Mutations in a minibinder against a PqqD family protein

The target is a PqqD family peptide modification chaperone from Streptomycetaceae: MSLPRARRDGLRVKETTDGRLAVYDEHAEQGHLLSPLCATVFHLADGHRTLTDLTTAATRAHPTADTTVLRLALTELNTAHLLDNPPSEPDNTPQPALRHIPATELHPPSRDRRGAGP

The starting binder, a 77-residue minibinder: PPPLITSFKSLAAIGEFFTVALKNDKDFVEGVLETVVKHASGRRRREVKQAIKMLKGKVADSIHKELMRLFRKAEAQ

Structure prediction before any mutation:
């Protein structure tokens, strides 16, 4: 399963005292300042959590978080090239033993994972 | 609505990013700048080396103001 995983390679990361996360992308030569919510999502995205799992975990620190804002946070992280894998269309069919995932098995189709860096 | 991520993609914009980080960790900023020099060339390389030199002087809180002035001047060219 291609579950969201925060990228660890090529980054310098520092937590600020206000809960934001300062990230420098050494490959793209760009800086990113993540909001407290987005910083939480970045820390929680370990490749083992579905969107639902991420949302549940994030509400502990951010009670108003829901799947809509979590999906947006993952999209923003992907656009900034801070994920190892792009968020997929509803990739968390809760069926056990899912083998039939059309493109993801080969995946990363795409374009976004590899060529998306500015 | 406040943005979930603010990105800094130009030299002047990266200077603003360093202002936030410099308040918290001078060594983090130096590490970032050393990486930037490694991959930079031409004018960008010279400007970043100057910024590193200022940071290594270990001058107090005034360093960030001088770094911002330097980066904005370089961007305005």
């Amino acid at each position: 399963m291609s579950l969201p995983r925060a990228r660890r390679d090529g980054l310098r990361v520092k937590e600020t005292t206000d809960g934001r996360l300062a990230v420098y992308d050494e490959h793209a030569e760009q800086g990113h300042l993540l909001s407290p919510l987005c910083a939480t999502v970045f820390h929680l995205a370990d490749g083992h959590r579905t969107l639902t799992d991420l949302t549940t975990a994030a509400t502990r620190a951010h009670p108003t978080a829901d799947t809509t804002v979590l999906r947006l946070a993952l999209t923003e992280l992907n656009t900034a090239h801070l994920l190892d894998n792009p968020p997929s269309e509803p990739d968390n069919t809760p069926q056990p033993a899912l083998r039939h995932i059309p493109a993801t098995e080969l995946h990363p189709p795409s374009r976004d994972r590899r060529g998306a860096g500015p | 609505p406040p943005p979930l991520i603010t990105s800094f993609k130009s030299l002047a914009a990266i200077g603003e990013f360093f202002t936030v980080a410099l308040k918290n960790d001078k060594d983090f900023v130096e590490g970032v700048l050393e990486t930037v020099v490694k991959h930079a060339s031409g004018r960008r390389r010279r400007e970043v080396k100057q910024a590193i030199k200022m940071l290594k002087g270990k001058v107090a809180d005034s360093i960030h103001k001088e770094l911002m002035r330097l980066f904005r001047k370089a961007e305005a060219q």

All structures and binding effects described here are computed predictions, and none is a measurement.

Q: With the starting binder as the baseline, what happens to binding when it carries I5V and F28R?

A: Binding probably deteriorates sharply. In the baseline, strand residue I5 lies against target H32, L34, C38, E76 and L77, and F28 in helix 2 covers target R12, V13 and K14. The mutant cannot be placed reliably. Valine may underfill the first site and arginine may be repelled by the positive charges at the second, but their effects cannot be separated.

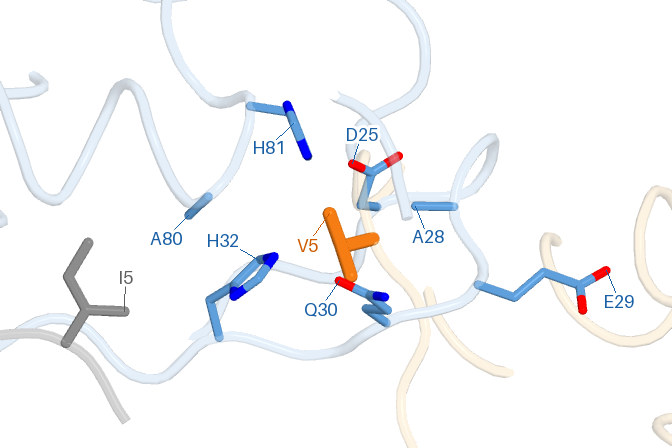
I5V laid onto the baseline pose near target H32 and A80, with the old side chain gray, the new one orange and target residues blue. Only one of the repeated predictions is pictured each time, with dashes for its possible hydrogen bonds; the description keeps to bonds found in a majority of the models.

Q: What is the impact of T6I on binding strength?

A: Predicted strength is essentially unaffected, and the baseline keeps T6. Either residue at this strand position forms a backbone hydrogen bond with target L33, which may explain why the side chain matters little.

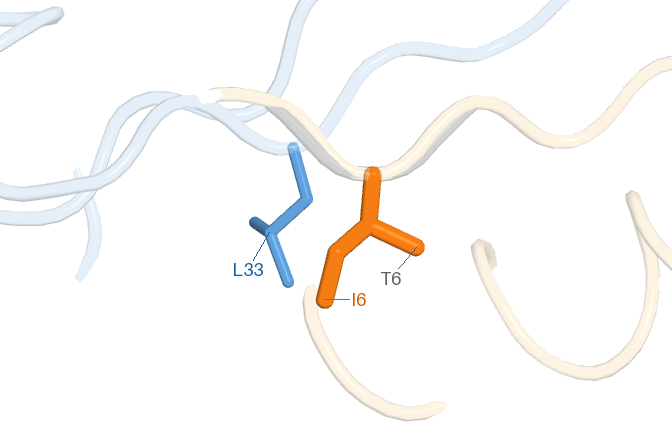
T6I beside target L33.

Q: Claim: the design with F8I and K9R binds better than the baseline. Agree or disagree?

A: Disagree; it is predicted to bind worse. In the loop after the binder's strand, F8 rests on target G31 and L33, and K9 on target Q30. No dependable pose emerges for the mutant. Losing the flat ring is a plausible cause, though K9R may contribute.

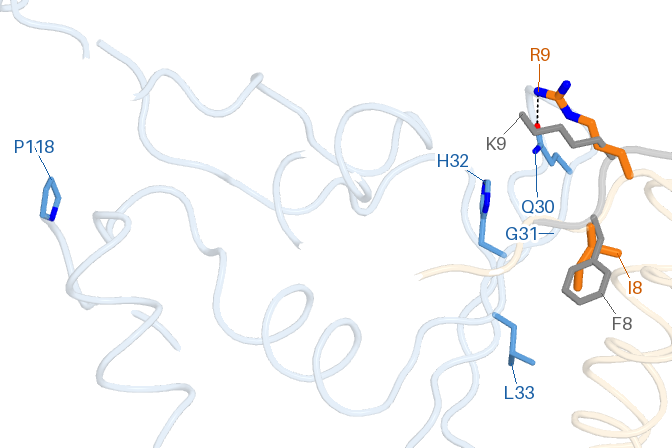
F8I and K9R with target Q30, G31, H32 and L33.

Q: What happens to binding when the binder carries V36I and K73Y?

A: Binding probably improves greatly, and this design becomes the baseline. Position 36 in helix 2 touches target Y24 before and after. In helix 4, K73 has no steady partner, and Y73 only grazes target E29. Elsewhere, binder E16 gains a salt bridge to target R20, and binder F8 takes over from K9 against target Q30, adding a hydrogen bond from its backbone. The gain may reflect this wider adjustment, and neither mutation can be credited alone.

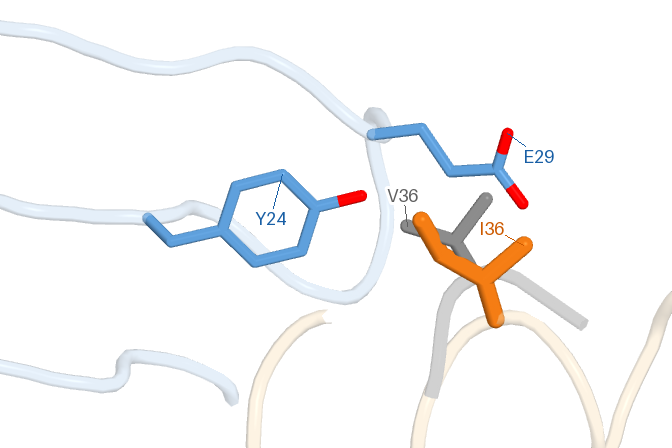
V36I with target Y24 and E29.

Q: How does V32E affect binding strength?

A: Predicted strength decreases steeply. V32 in helix 2 sits against target Y24, and with glutamate the binder has no clear placement. A charge probably fits poorly here because it must shed water to lie against the aromatic ring.

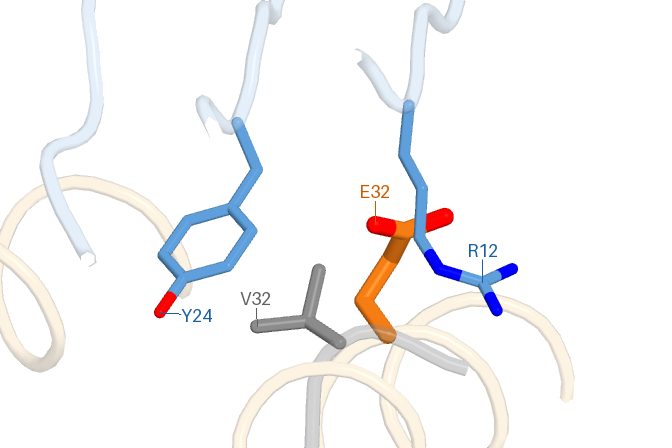
V32E laid onto the baseline pose beside target R12 and Y24.

Q: Claim: E16D makes a better binder than the baseline. Agree or disagree?

A: Disagree; it is predicted to bind far worse. E16 in helix 1 forms a salt bridge with target R20, whereas D16 holds no lasting contact. Binder F8 also loses its hold on target Q30. Aspartate keeps the charge but is one carbon shorter, which suggests that reach matters.

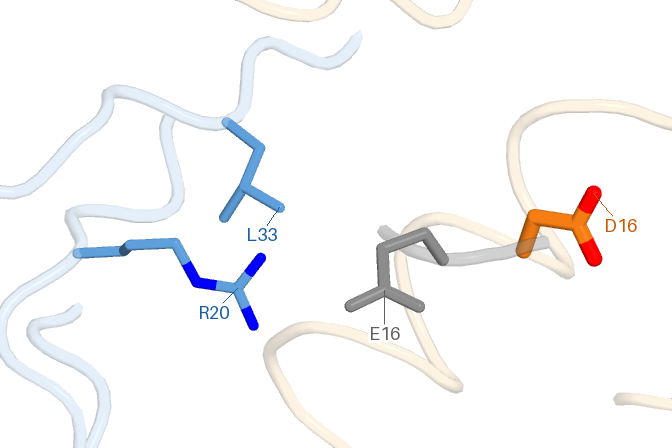
E16D with target R20 and L33.

Q: What happens to binding with S7L?

A: It probably deteriorates a great deal. Strand residue S7 hydrogen-bonds to target H32, while L7 merely brushes target G31 and H32. The bond from the backbone of binder F8 to target Q30 also disappears. Leucine seems to give up a useful hydroxyl for almost no packing.

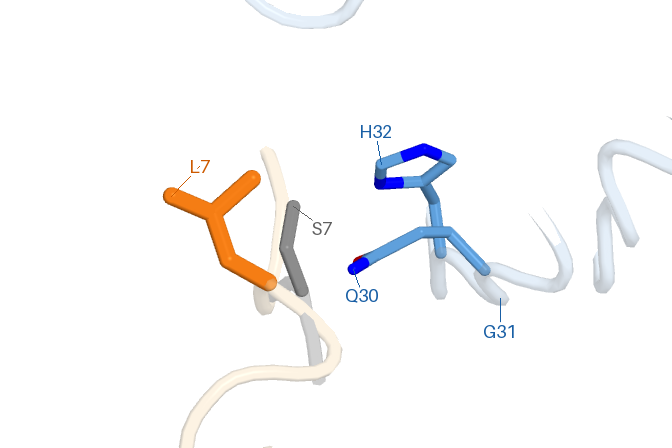
S7L with target Q30, G31 and H32.

Q: What is the impact of T35I on binding strength?

A: Computed strength decreases greatly. T35 in helix 2 hydrogen-bonds to target R12 and E26. Isoleucine touches both but has no polar group to offer these charged neighbors, a likely drawback. The salt bridge from binder E16 to target R20 is also lost, so the cause may not be purely local.

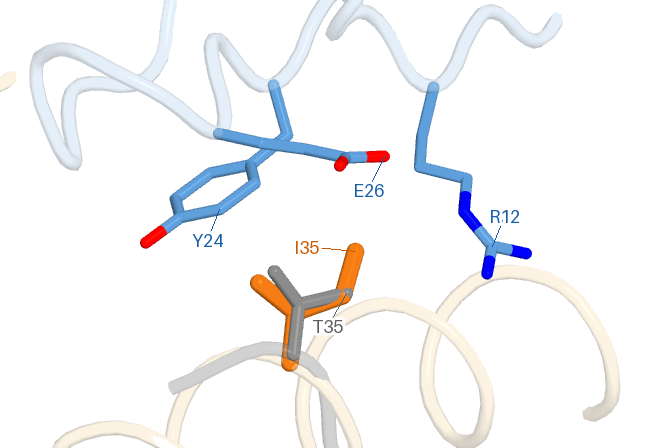
T35I with target R12, Y24 and E26.

Q: Claim: the design with F8L and F71R outperforms the baseline. Agree or disagree?

A: Disagree; predicted binding is much weaker. Binder F8 lies on target Q30 and G31, and F71 in helix 4 meets target Y24. With both rings gone, no trustworthy pose is found. Either loss of aromatic packing could be responsible.

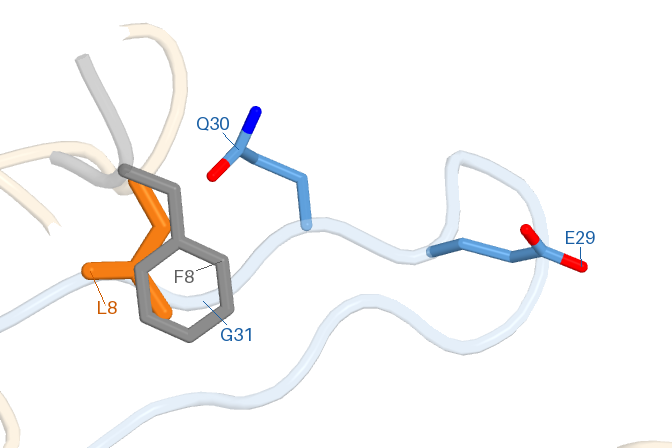
F8L with target E29, Q30 and G31.

Q: What happens to binding when the binder carries F8I and D25I?

A: Binding probably deteriorates severely. Besides removing the ring that covers target Q30 and G31, this design replaces loop residue D25, which forms a salt bridge with target K14. Isoleucine can supply neither a flat face nor a charge. The mutant's position is uncertain, as is each mutation's share of the loss.

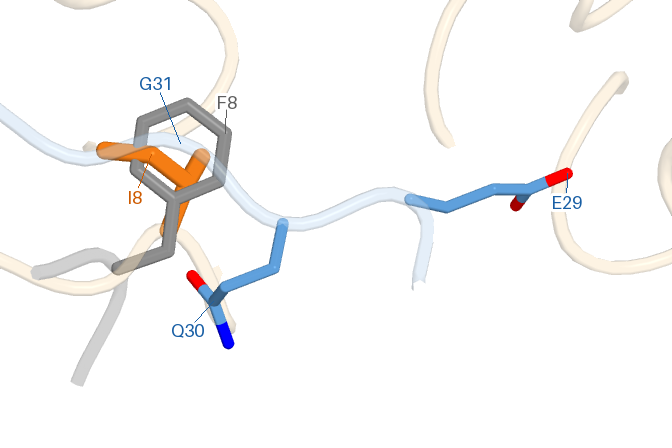
F8I laid onto the baseline pose near target E29, Q30 and G31.

Q: What does E16Y do to binding strength?

A: Predicted strength falls sharply. The salt bridge to target R20 vanishes, and Y16 finds no stable partner. The binder shifts, bringing its I14 against target Y24 and Q30 and its F18 against target A22, apparently without making up the loss. Together with E16D, this suggests that position 16 needs both length and negative charge.

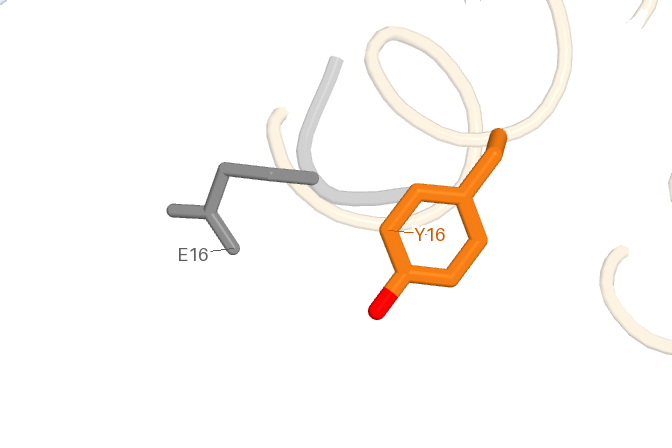
E16Y, with the baseline binder laid onto the new pose.

Q: Claim: F8L on its own improves on the baseline. Agree or disagree?

A: Disagree; it is expected to bind far worse. L8 keeps the backbone's hydrogen bonds to target Q30 and G31 and still touches G31, but it no longer packs against Q30. Since those bonds survive, the loss points to the side chain. A broad aromatic face probably covers this stretch better than a branched aliphatic group.

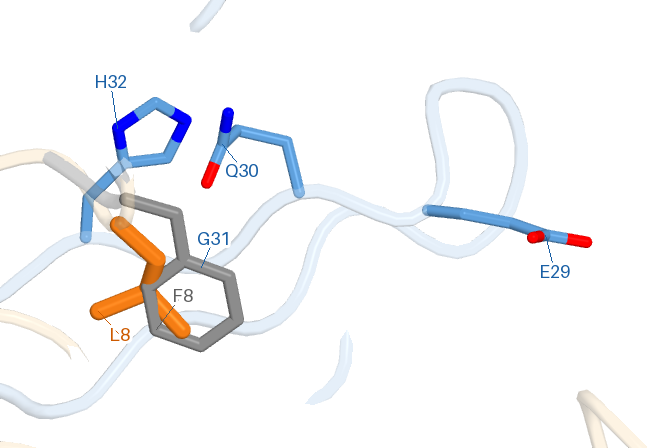
F8L with target E29, Q30, G31 and H32.

Q: What happens to binding with E16K and F17G together?

A: It probably deteriorates greatly. In helix 1, E16 pairs with target R20, and F17 spreads over target A22, V23, G31 and H32. The mutant has no convincing pose. Lysine reverses the charge, while glycine removes the ring and may loosen the helix, so both are plausible causes.

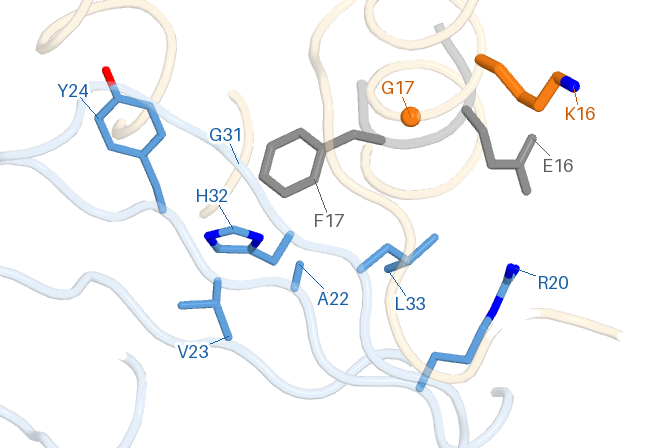
E16K and F17G with target R20, A22, V23, G31 and H32.

Q: What is the impact of E16W and V32W on binding strength?

A: Modelled strength drops steeply. Tryptophan cannot reproduce the salt bridge from binder E16 to target R20, and it may be too bulky where binder V32 meets target Y24. Without a reliable pose for the mutant, crowding remains a guess, especially as other mutations at 16 are costly by themselves.

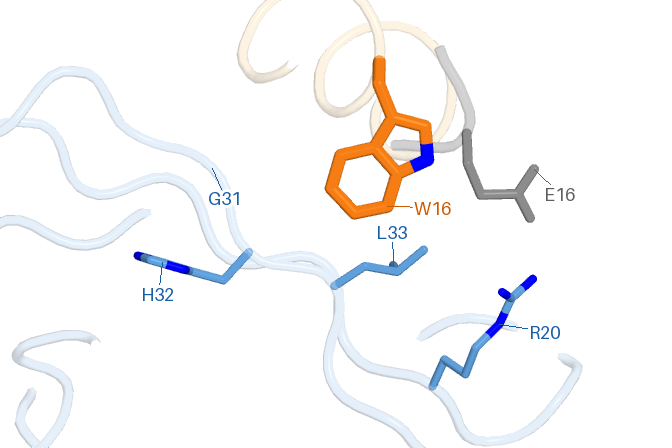
E16W laid onto the baseline pose near target R20 and L33.

Q: Claim: the design with E16D and F28Y binds better than the baseline. Agree or disagree?

A: Disagree; it is predicted to bind much worse. D16 again fails to reach target R20. In a shifted pose, Y28 stays on target R12, V13 and K14, leaves A22, and hydrogen-bonds to the target backbone at R12 and Y24. E16D alone already causes a large loss, so the result shows only that tyrosine does not rescue it.

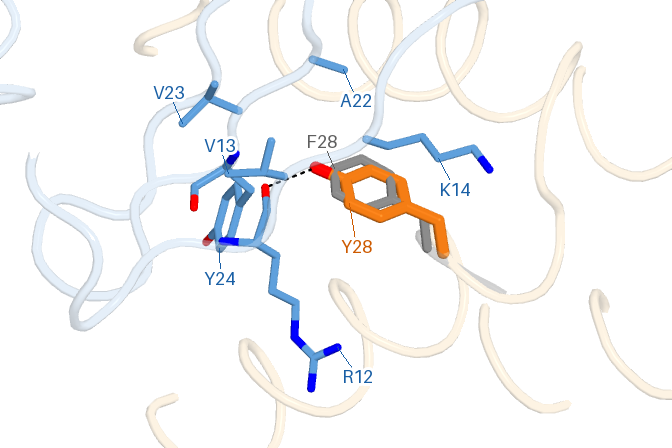
F28Y with target R12, V13, K14, A22 and Y24.

Q: What happens to binding when the binder carries F17N and I36V?

A: Binding probably deteriorates. N17 gives up the ring's contacts with target A22, V23, G31 and H32 and only skims L33, while V36 still meets target Y24. The pose moves, and binder F8 loses its packing on target Q30 and G31. The contacts suggest that a small polar residue at 17 is the larger problem, though it is not tested alone.

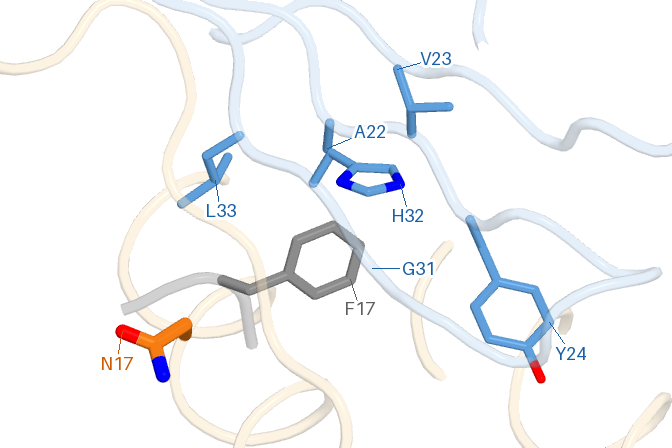
F17N with target A22, V23, G31, H32 and L33.

Q: How do L4P and I36V affect binding strength?

A: Predicted strength is about the same, so the baseline stands. In the loop before the strand, P4 keeps the backbone hydrogen bonds to target S35 and the contact with E76, but loses the leucine's packing on L72 and A73. V36 makes only light contact with target Y24. The contacts do not explain why these losses cost so little.

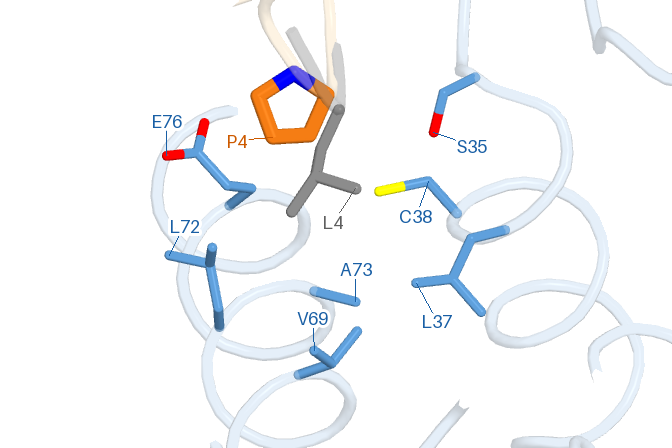
L4P with target S35, L72, A73 and E76.

Q: Claim: A74H makes a better binder than the baseline. Agree or disagree?

A: Agree; it is predicted to bind better and becomes the baseline. A74 in helix 4 scarcely reaches target Q30, whereas histidine rests against it and hydrogen-bonds to the backbone of target E29. The longer polar side chain seems to bridge a gap. Binder I36 also gains contact with target E29, while binder T35 loses its hydrogen bonds to target R12 and E26, suggesting that those bonds are not indispensable.

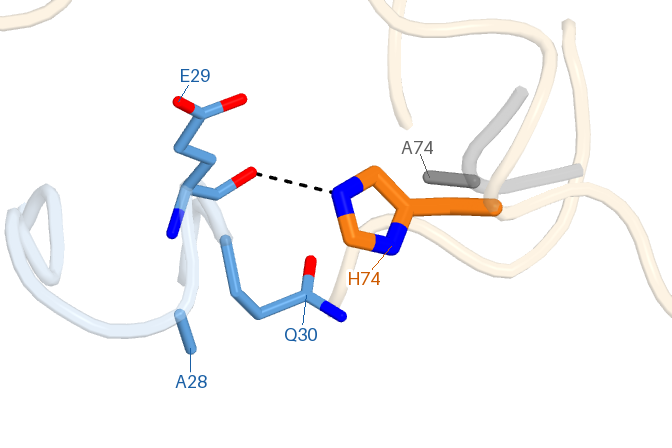
A74H with target A28, E29 and Q30.

Q: What happens to binding with F8W?

A: Binding probably improves, and the mutation is kept. W8 preserves the phenylalanine's packing and backbone hydrogen bonds at target Q30 and G31 and extends to target Y24. Binder T35 regains its hydrogen bond to target R12, although binder R44 loses its salt bridge to target E29. The larger ring probably adds useful flat surface, consistent with the poor results of designs carrying leucine or isoleucine here.

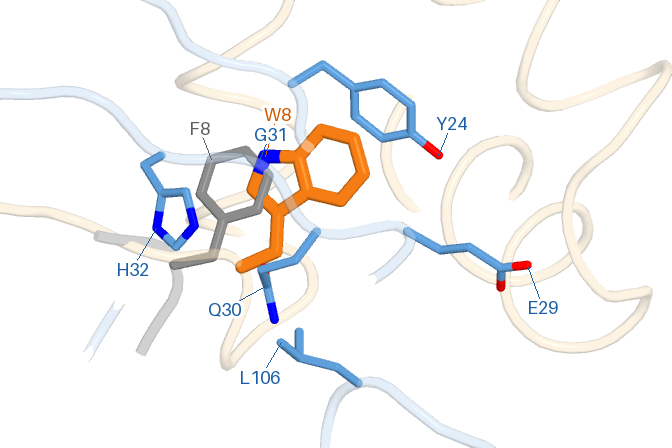
F8W near target Y24, Q30 and G31, with the previous binder laid onto the new pose.

The best design overall carries F8W, V36I, K73Y and A74H and is predicted to bind far better than the starting binder, with a confidently modelled interface. Its sequence is: PPPLITSWKSLAAIGEFFTVALKNDKDFVEGVLETIVKHASGRRRREVKQAIKMLKGKVADSIHKELMRLFRYHEAQ

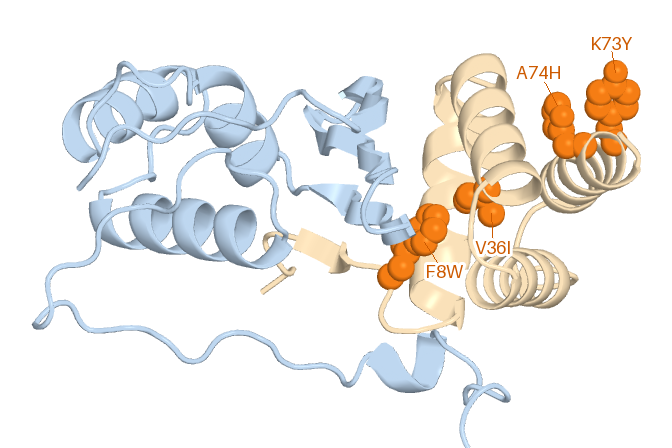
The final complex, with the target pale blue, the binder pale orange and side chains that differ from the start as orange spheres.

Against this target, the predictions favor a binder whose backbone at positions 4, 6 and 8 pairs with target S35, L33 and G31. Along that segment they prefer a large aromatic residue at 8, with tryptophan the best tried, and a small hydrogen-bonding residue at 7 facing target H32. Positions 4 and 6 appear more tolerant. On the helices, they favor glutamate at 16 to reach target R20, a compact nonpolar residue at 32 against target Y24, threonine over isoleucine at 35, and histidine over alanine at 74, although the contacts of H74 are not evident in the final model. I36 and Y73 are supported only as a pair.

The models also favor keeping the hydrophobic packing of binder I5, F17 and F28 and the salt bridge from binder D25 to target K14, though that evidence comes from combined mutations. The changes to avoid are shortening or neutralizing the acid at 16, replacing the ring at 8 with an aliphatic group, putting a negative charge at 32, and exchanging the hydroxyl-bearing residues at 7 and 35 for hydrophobic ones.